# Side-chain replacements in a nanobody against a Bradyrhizobium thioesterase

Target thioesterase: MPTLELSTAWLDFNGHLTERRFLQLCGSGTEYLLSHLGIGNEYRGRGSFYTLETHLSHLGELHAGDRVVVTTQVLSADEKRLHLFHVIRREFAEKPAATGEQMLIHVDAPTGRSAPVQGMVRERIQELAELHAHLPLPMQAGAGIRMRLSRTPTSATTREQVSR

Starting nanobody, numbered sequentially along the chain: QVQLVESGGGLVQAGGSLRLSCTASGRSISLFSVAWFRQAPGKERDRVSAIDGTGSTTWYHDSVKGRFTISRDNAKNTVYLQMNSLKPEDTAVYYCAALPEVGLGTEGEYSYWGQGTQVTVSS

Computed backbone of the complex, before any changes:
């Protein structure tokens, strides 16, 4: 992904990047990675990736005029699932400003059901996942929002979206 | 594991041109974003250009924009840096570096490095 400059339209009244815009940056990282792997317009008739789960961390402030770099790492993958980790940094900064962890699932276009990724794209995903396994694990990786409903039935809860 | 070997460095007069090559072995270079770095004596190593795995995204340091062009030929497992209108301040050891495809990343994220090739631009 190229470096992106943030506009004032992307910030809330406290001067922080809104959740919607953060998700948009993560989505841009996902789209970039999938396109690199061969999931683009020609693949669209075969299937698409859908997001099952997202975990966001806001670690530092971003302001209008900041230039940001988004990186997207594959934490794991199987025949139909893709576990991604996005890091948003100001250009040249060491520390992340934000992170997004996502689980995606491949859905077959003709049937509308989850199914293995087709063709050479499946092999390319596995190759990239192998290379990414040698990268440092982000400190926030694997931290998810989970509540056991039997323990806090009346508390504010984050519902887990489950899909096959 | 990917191994990177630079070539094409040398001595050139100011205003001249050189083309650097970075050839990968062990893995397809298409799985990587690739960058050229340079380090002059007594200076920090700086990224001068980068290209993503498909070649669709490139980046140039302001000091080289319009003079340097990064490109890739994945069939030859090679990334190039075409350096035109060379100046004495371009004199440095040039390094090819690779990052498993996450995007272009930041300078500190590049994890595979070549040995470097000397470029010397004389007046």
């Amino acid at each position: 992904m190229p470096t992106l400059e943030l506009s004032t339209a992307w910030l809330d009244f406290n001067g922080h990047l809104t959740e919607r815009r953060f998700l948009q940056l993560c989505g841009s990282g996902t789209e970039y990675l999938l396109s690199h792997l061969g999931i683009g317009n020609e693949y669209r008739g075969r299937g698409s990736f859908y997001t099952l789960e997202t975990h966001l961390s806001h670690l530092g402030e971003l302001h209008a005029g900041d230039r940001v770099v988004v990186t997207t790492q594959v934490l794991s993958a199987d025949e139909k699932r893709l576990h991604l980790f996005h890091v948003i940094r100001r250009e040249f900064a060491e520390k992340p400003a934000a992170t997004g962890e996502q689980m995606l699932i491949h859905v077959d276009a003709p049937t509308g059901r989850s199914a293995p990724v087709q063709g050479m794209v499946r092999e390319r995903i596995q190759e990239l996942a192998e290379l990414h396994a040698h990268l440092p694990l982000p400190m926030q990786a694997g931290a998810g929002i989970r509540m056991r409903l039997s323990r806090t039935p009346t508390s504010a809860t984050t519902r887990e979206q489950v899909s096959r | 594991q990917v191994q990177l070997v630079e070539s094409g460095g040398g001595l050139v007069q100011a205003g001249g041109s050189l083309r650097l090559s970075c050839t990968a072995s062990g893995r397809s270079i298409s799985l990587f974003s690739v960058a050229w770095f340079r380090q002059a004596p007594g200076k920090e190593r700086d990224r001068v250009s980068a290209i993503d795995g498909t070649g669709s995204t490139t980046w140039y340091h302001d000091s080289v924009k319009g003079r340097f062009t990064i490109s890739r030929d994945n069939a030859k497992n090679t990334v190039y840096l075409q350096m035109n209108s060379l100046k004495p301040e371009d004199t440095a050891v040039y390094y090819c570096a690779a990052l498993p495809e996450v995007g272009l990343g930041t300078e500190g994220e590049y994890s595979y490095w070549g040995q470097g090739t000397q470029v010397t631009v004389s007046s």

All structures and binding effects here are computed rather than measured, so they may be mistaken.

## Aspartate 52 to glutamate and proline 100 to lysine

Q: Is binding impaired by changing the binder's aspartate 52 to glutamate and proline 100 to lysine?

A: Yes, it is predicted to be severely impaired. In the starting design, Asp52 in CDR2 hydrogen-bonds to the target's Tyr32, while Pro100 in CDR3 rests on the target's Leu131 and Leu135. The mutant cannot be placed reliably. A charged lysine may suit those leucines poorly, but either replacement could be responsible.

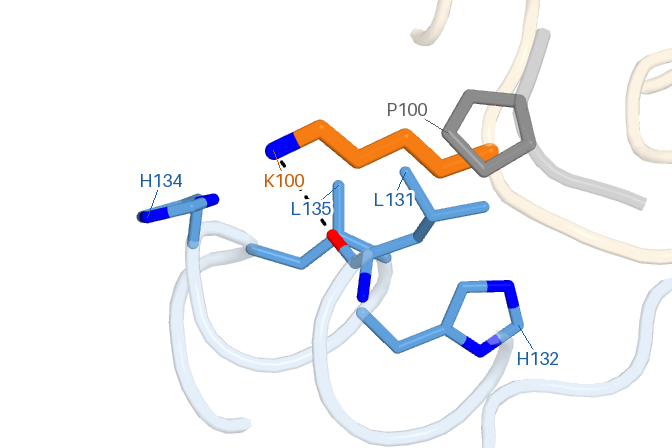
Proline 100 to lysine, with the old side chain in gray, the new one in orange, and target residues including Leu131 and Leu135 in blue. Throughout, dashed lines are the polar contacts of just the one model drawn; the text counts only contacts that most of the models share.

## Glycine 103 to alanine and leucine 104 to tyrosine

Q: Before I order glycine 103 to alanine with leucine 104 to tyrosine, does the pair hurt binding?

A: Yes, predicted binding suffers badly. Both original CDR3 residues only graze the target's Met1, with Gly103 also brushing its Tyr32, and the mutant has no dependable binding position. Such light contacts don't explain the drop. The loop may need glycine's flexibility or lack room for tyrosine.

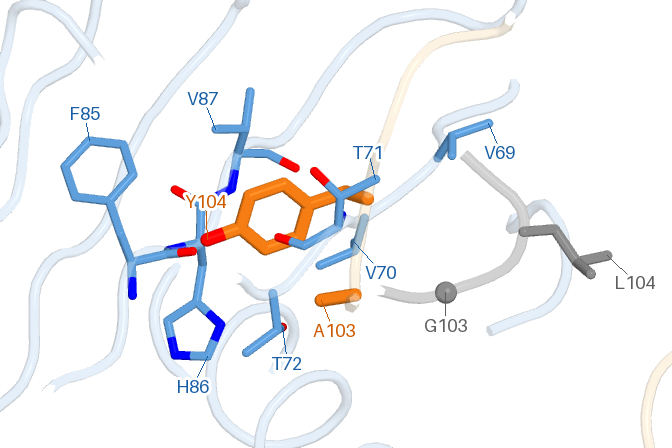
Glycine 103 to alanine and leucine 104 to tyrosine, overlaid on the earlier pose near the target's Val69 to Thr72.

## Arginine 27 to tyrosine

Q: How would binding shift if the binder took on arginine 27 to tyrosine?

A: It would likely weaken a great deal. Arg27 in CDR1 forms a salt bridge with the target's Glu130 and lies against its Leu131. Tyrosine has neither the charge nor the flexible reach, which may be why the modelled complex becomes uncertain.

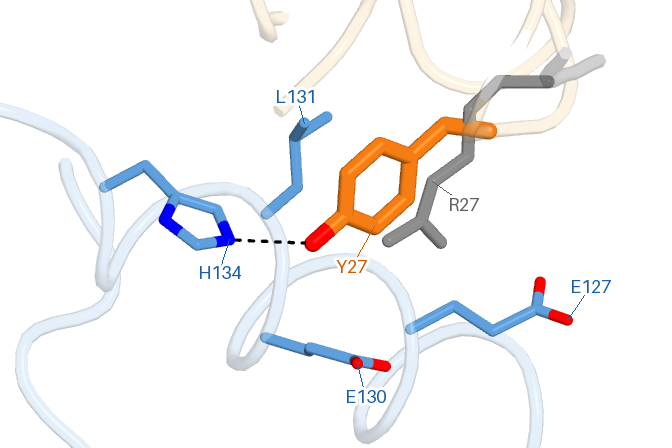
Arginine 27 to tyrosine, beside the target's Glu130 and Leu131.

## Leucine 104 to methionine

Q: Would leucine 104 to methionine strengthen the binder's grip?

A: No, predicted binding stays roughly where it was. Leu104 skims the target's Met1, and methionine finds no consistent partner. Elsewhere, the binder's Pro100, Thr106 and Glu109 lose contact with the target's Leu135, Val69 and Arg89, respectively, at little apparent cost. The starting design remains the running best.

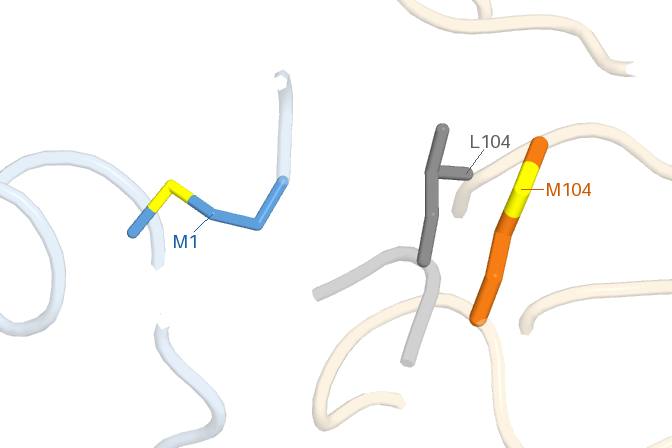
Leucine 104 to methionine, near the target's Met1.

## Glutamate 109 to threonine

Q: Does glutamate 109 to threonine sacrifice binding strength?

A: Yes, much of the predicted strength is sacrificed. Glu109 in CDR3 forms a salt bridge with the target's Arg89, and the threonine mutant has no trustworthy placement. The previous mutant lost that bridge with little effect, so threonine's short, branched shape may matter more than its lack of charge.

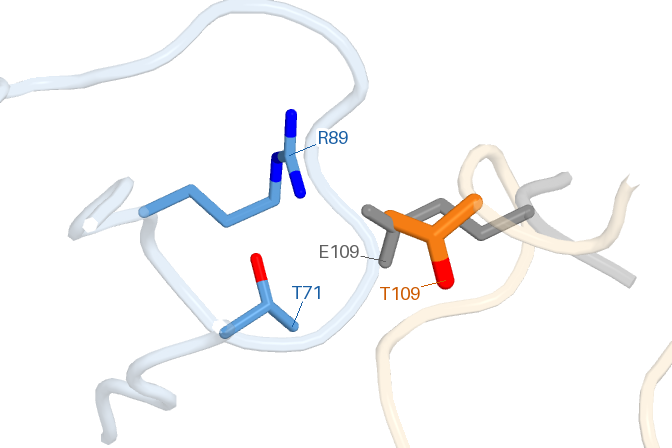
Glutamate 109 to threonine, with the target's Thr71 and Arg89.

## Glutamate 101 to tryptophan

Q: Gain, loss or no change from glutamate 101 to tryptophan?

A: A predicted loss. Glu101 in CDR3 hydrogen-bonds to the target's Tyr32, lies against that ring and His36, and makes a backbone hydrogen bond to the target's His132. With tryptophan, the binder's position becomes unclear. The large, rigid ring may be hard to accommodate here.

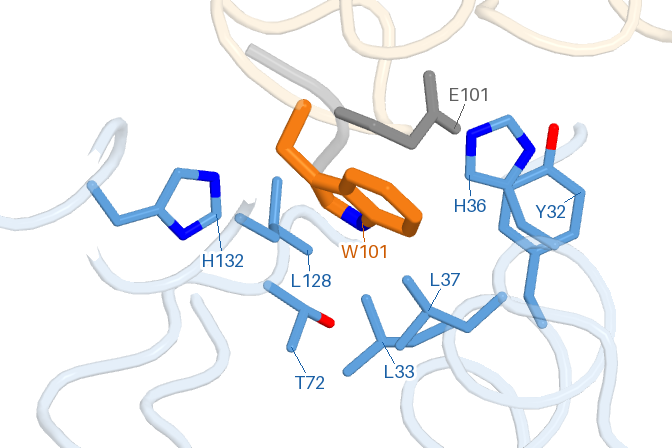
Glutamate 101 to tryptophan, among target residues including Tyr32, His36 and His132.

## Arginine 27 to phenylalanine and glutamate 109 to tryptophan

Q: Is binding impaired by arginine 27 to phenylalanine together with glutamate 109 to tryptophan?

A: Yes, heavily, according to the prediction. Aromatic rings replace the binder's salt-bridge partners for the target's Glu130 and Arg89, and no convincing complex emerges. Greasy rings may be poor neighbours for these charged residues, though the two effects cannot be separated.

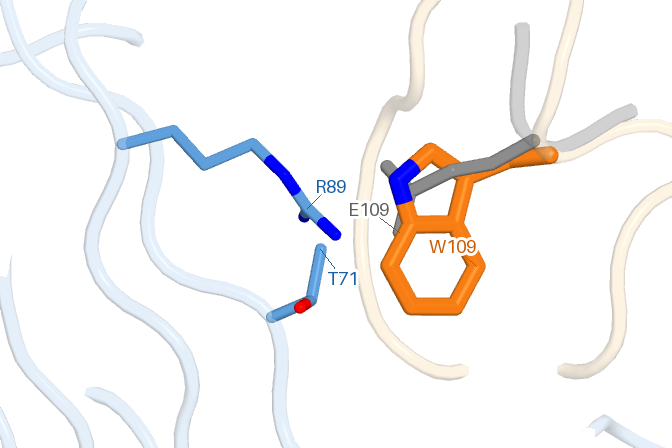
Glutamate 109 to tryptophan, overlaid on the earlier pose by the target's Thr71 and Arg89.

## Leucine 31 to valine

Q: Before leucine 31 to valine goes on the order sheet, does it hurt binding?

A: Yes, binding is expected to suffer greatly. Leu31 in CDR1 nestles against Glu127 and Leu131 on a target helix, whereas the valine mutant cannot be positioned with confidence. Valine is also hydrophobic, but it is shorter and branches closer to the backbone, so it probably falls short of that surface.

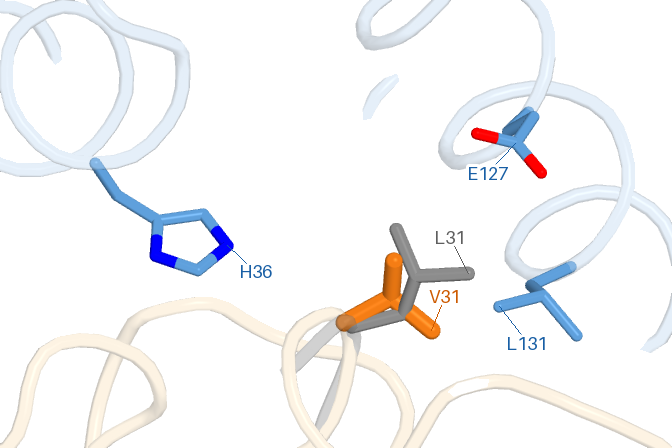
Leucine 31 to valine, overlaid on the earlier pose near the target's Glu127 and Leu131.

## Aspartate 52 to valine and glutamate 101 to leucine

Q: How would binding shift with aspartate 52 to valine and glutamate 101 to leucine?

A: It would probably strengthen, and this mutant becomes the running best. Both acidic residues give up their hydrogen bonds to the target's Tyr32. Val52 sits against that ring and the target's Pro2, while Leu101 leaves Tyr32 and His36 for the target's Thr71, Gln73 and Leu135.

The neighbours adjust too. The binder's Pro100 now makes the backbone hydrogen bond to the target's His132, and its Val102 trades the target's Thr71 and His132 for Tyr32 and Leu33. The binder's Thr106 lets go of the target's Val69. Burying hydrophobic side chains instead of charges plausibly helps, but neither replacement can be credited alone.

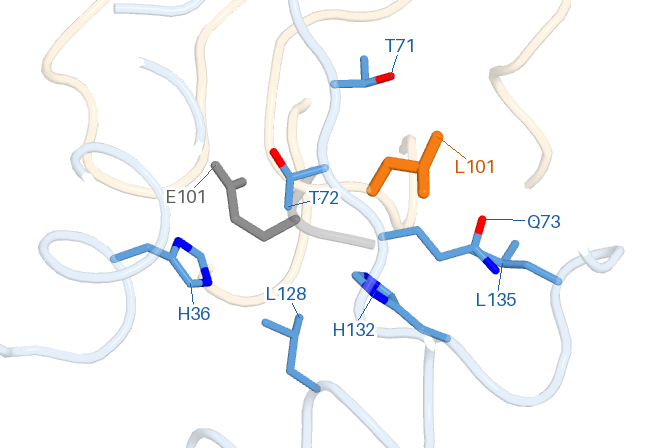
Glutamate 101 to leucine, with target residues including Thr71, Gln73 and Leu135.

## Glutamate 109 to proline

Q: Would glutamate 109 to proline tighten the grip of the new running best?

A: No, the predicted grip weakens sharply. Proline cannot form Glu109's salt bridge with the target's Arg89, and the modelled binder no longer settles in a definite place. Proline also restricts the backbone and lacks an amide hydrogen, so it may distort CDR3.

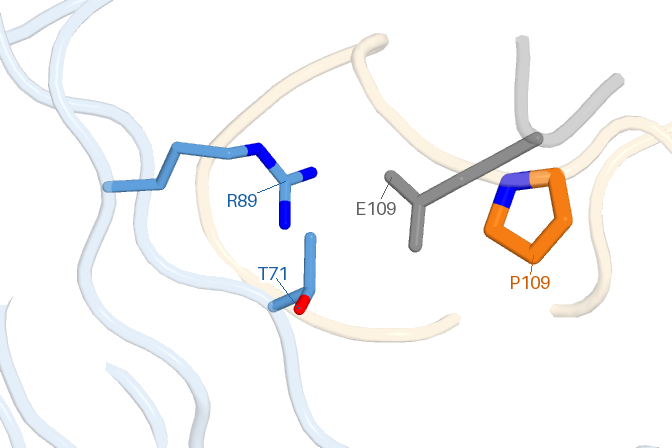
Glutamate 109 to proline, near the target's Thr71 and Arg89.

## Glutamate 109 to glutamine

Q: Does glutamate 109 to glutamine sacrifice binding strength?

A: No, predicted strength improves, and glutamine joins Val52 and Leu101 in the running best. The salt bridge disappears, and Gln109 only brushes the target's Thr71 and Arg89, so the contacts don't explain the gain. Unlike threonine, tryptophan or proline, glutamine keeps glutamate's shape and polarity, which may be what this position needs.

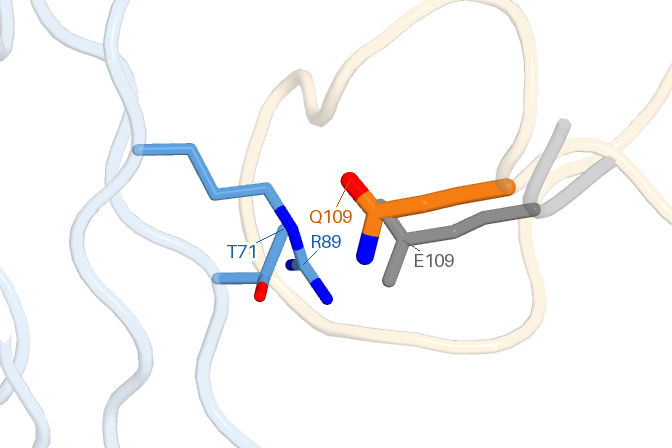
Glutamate 109 to glutamine, alongside the target's Thr71 and Arg89.

## Phenylalanine 32 to leucine

Q: Gain, loss or no change from the binder's phenylalanine 32 to leucine?

A: A large predicted loss. Phe32 in CDR1 leans on the target's Leu131, and leucine does too, so no missing partner accounts for the result. The smaller side chain may fill the space less well or give the binder's loops less support.

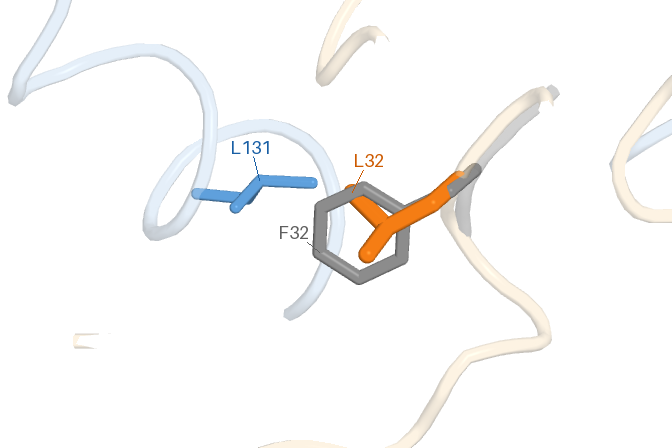
Phenylalanine 32 to leucine, against the target's Leu131.

## Phenylalanine 32 to tryptophan

Q: Is binding impaired by phenylalanine 32 to tryptophan?

A: Yes, the calculation has it strongly impaired. Tryptophan keeps the contact with the target's Leu131, again leaving the drop unexplained. Since smaller and larger hydrophobic residues both fare poorly, the position seems to need phenylalanine's particular size and shape.

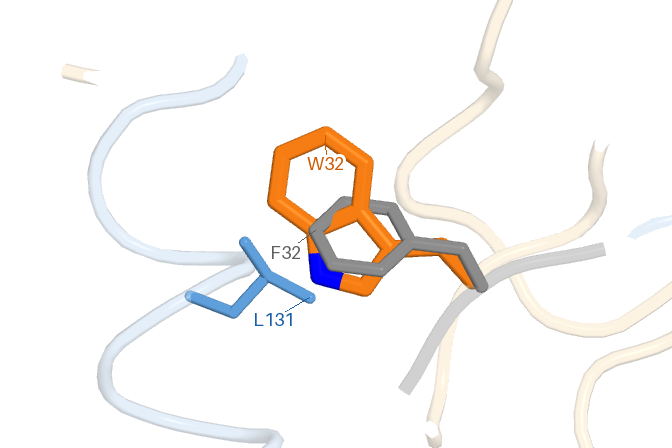
Phenylalanine 32 to tryptophan, next to the target's Leu131.

## Leucine 104 to histidine

Q: Before I order leucine 104 to histidine, does it hurt binding?

A: Yes, predicted binding suffers. In the running best, Leu104 just grazes the target's Val70. His104 does more, touching the target's Pro2, hydrogen-bonding to its Tyr32 and pairing backbones with Val70. The binder's Thr57 also reaches that tyrosine.

However, the binder's Arg27 and Leu31 both come away from the target's Leu131, and its Trp59 loses a hydrogen bond to the target's Glu91. Those distant losses appear to outweigh the local gains.

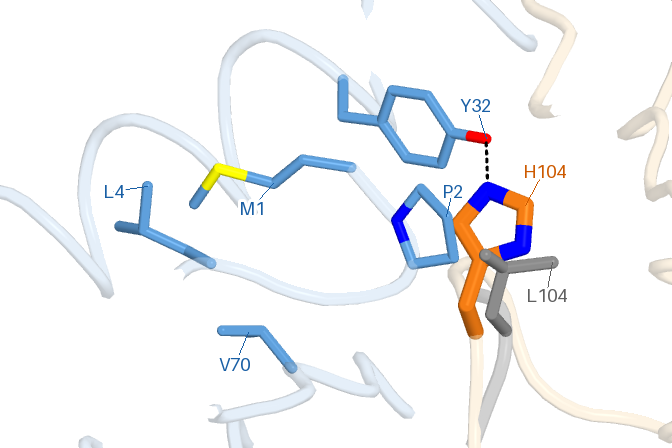
Leucine 104 to histidine, with target residues including Pro2, Tyr32 and Val70.

## Arginine 27 to leucine

Q: How would binding shift with arginine 27 to leucine?

A: It would likely weaken markedly. By now Arg27 rests on the target's Leu131 without the salt bridge to Glu130. Leu27 makes no lasting contact, and the binder's Leu31 slips off the target's Leu128. Together with the tyrosine result, this suggests that arginine's long, flexible side chain matters even without the bridge.

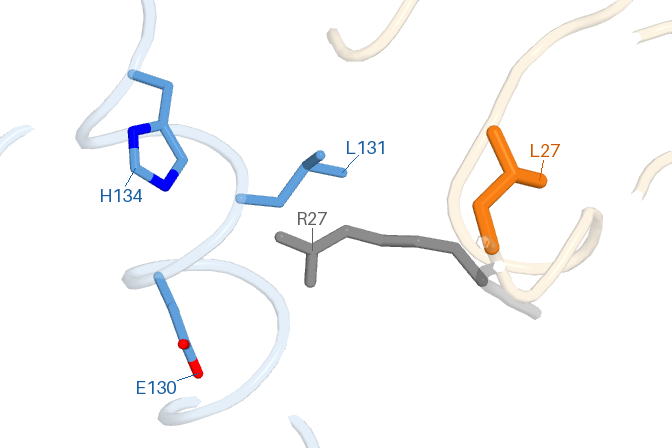
Arginine 27 to leucine, near the target's Glu130, Leu131 and His134.

## Leucine 101 to glycine and glutamine 109 to proline

Q: Would leucine 101 to glycine with glutamine 109 to proline strengthen the grip?

A: No, the computed grip is far weaker, and the binding position is unresolved. Glycine removes the side chain that covers the target's Thr71, Gln73 and Leu135, while proline displaces a glutamine that lightly meets its Thr71 and Arg89. Proline alone was already damaging here, so glycine's share is unknown.

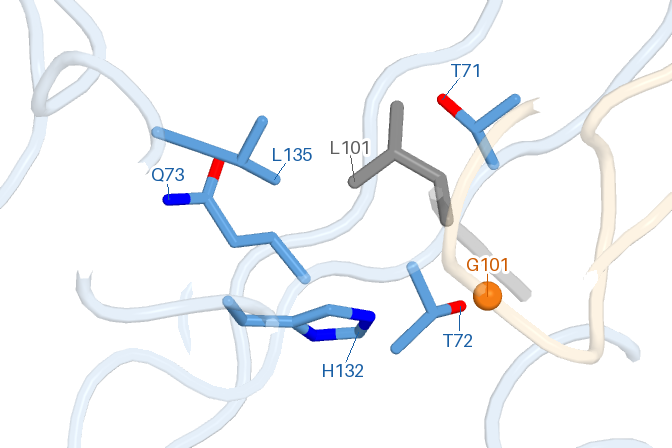
Leucine 101 to glycine, overlaid on the earlier pose by the target's Thr71, Gln73 and Leu135.

## Leucine 104 to methionine, alongside Val52, Leu101 and Gln109

Q: Does leucine 104 to methionine sacrifice binding strength in the current running best?

A: No, predicted strength improves, and methionine is kept. Where Leu104 only skimmed the target's Val70, Met104 pairs backbones with it and lies against the target's Pro2, Thr3 and Val69. The same replacement was neutral in the starting design. The intervening changes have probably shifted CDR3 so that a flexible, unbranched side chain can reach this patch.

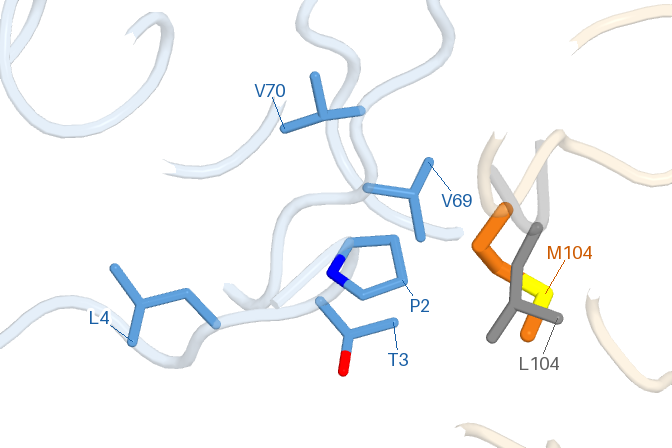
Leucine 104 to methionine, with target residues including Pro2, Thr3, Val69 and Val70.

## The final design

The best design overall carries aspartate 52 to valine, glutamate 101 to leucine, leucine 104 to methionine and glutamate 109 to glutamine. It is predicted to bind far better than the starting nanobody, with a confidently modelled interface.

Final sequence: QVQLVESGGGLVQAGGSLRLSCTASGRSISLFSVAWFRQAPGKERDRVSAIVGTGSTTWYHDSVKGRFTISRDNAKNTVYLQMNSLKPEDTAVYYCAALPLVGMGTEGQYSYWGQGTQVTVSS

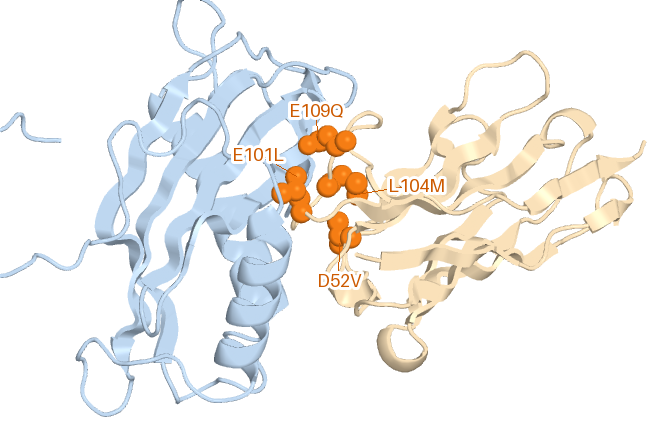
The final complex, with the target in pale blue, the binder in pale orange and the side chains that differ from the start as orange spheres.

## What this target wants from a binder

The predictions favor close hydrophobic contact around the target's Leu131, supplied by the binder's Arg27, Leu31, Phe32 and Pro100. They support keeping a long arginine at 27, leucine's reach at 31 and phenylalanine's ring at 32.

In CDR3, they favor medium-sized hydrophobic side chains backed by backbone hydrogen bonds. Leu101 covers the target's Thr71, Gln73 and Leu135, while Val102 meets its Tyr32, Leu33 and Leu128. Val102 and Met104 pair backbones with the target's Thr72 and Val70, although methionine helps only once the other replacements are present. At binder position 109, a neutral side chain with glutamate's shape does best.

In CDR2, the favored design sets Val52, tested only together with Leu101, and the hydrogen-bonding Thr54 against the target's Tyr32. The binder's Trp59 engages the target's Glu91 and Phe92.

The predictions argue against tryptophan at binder positions 32 and 101, shorter side chains at 27, 31 and 32, and threonine or proline at 109. They also discourage new polar contacts, like those of His104, that come at the expense of the hold on the target's Leu131.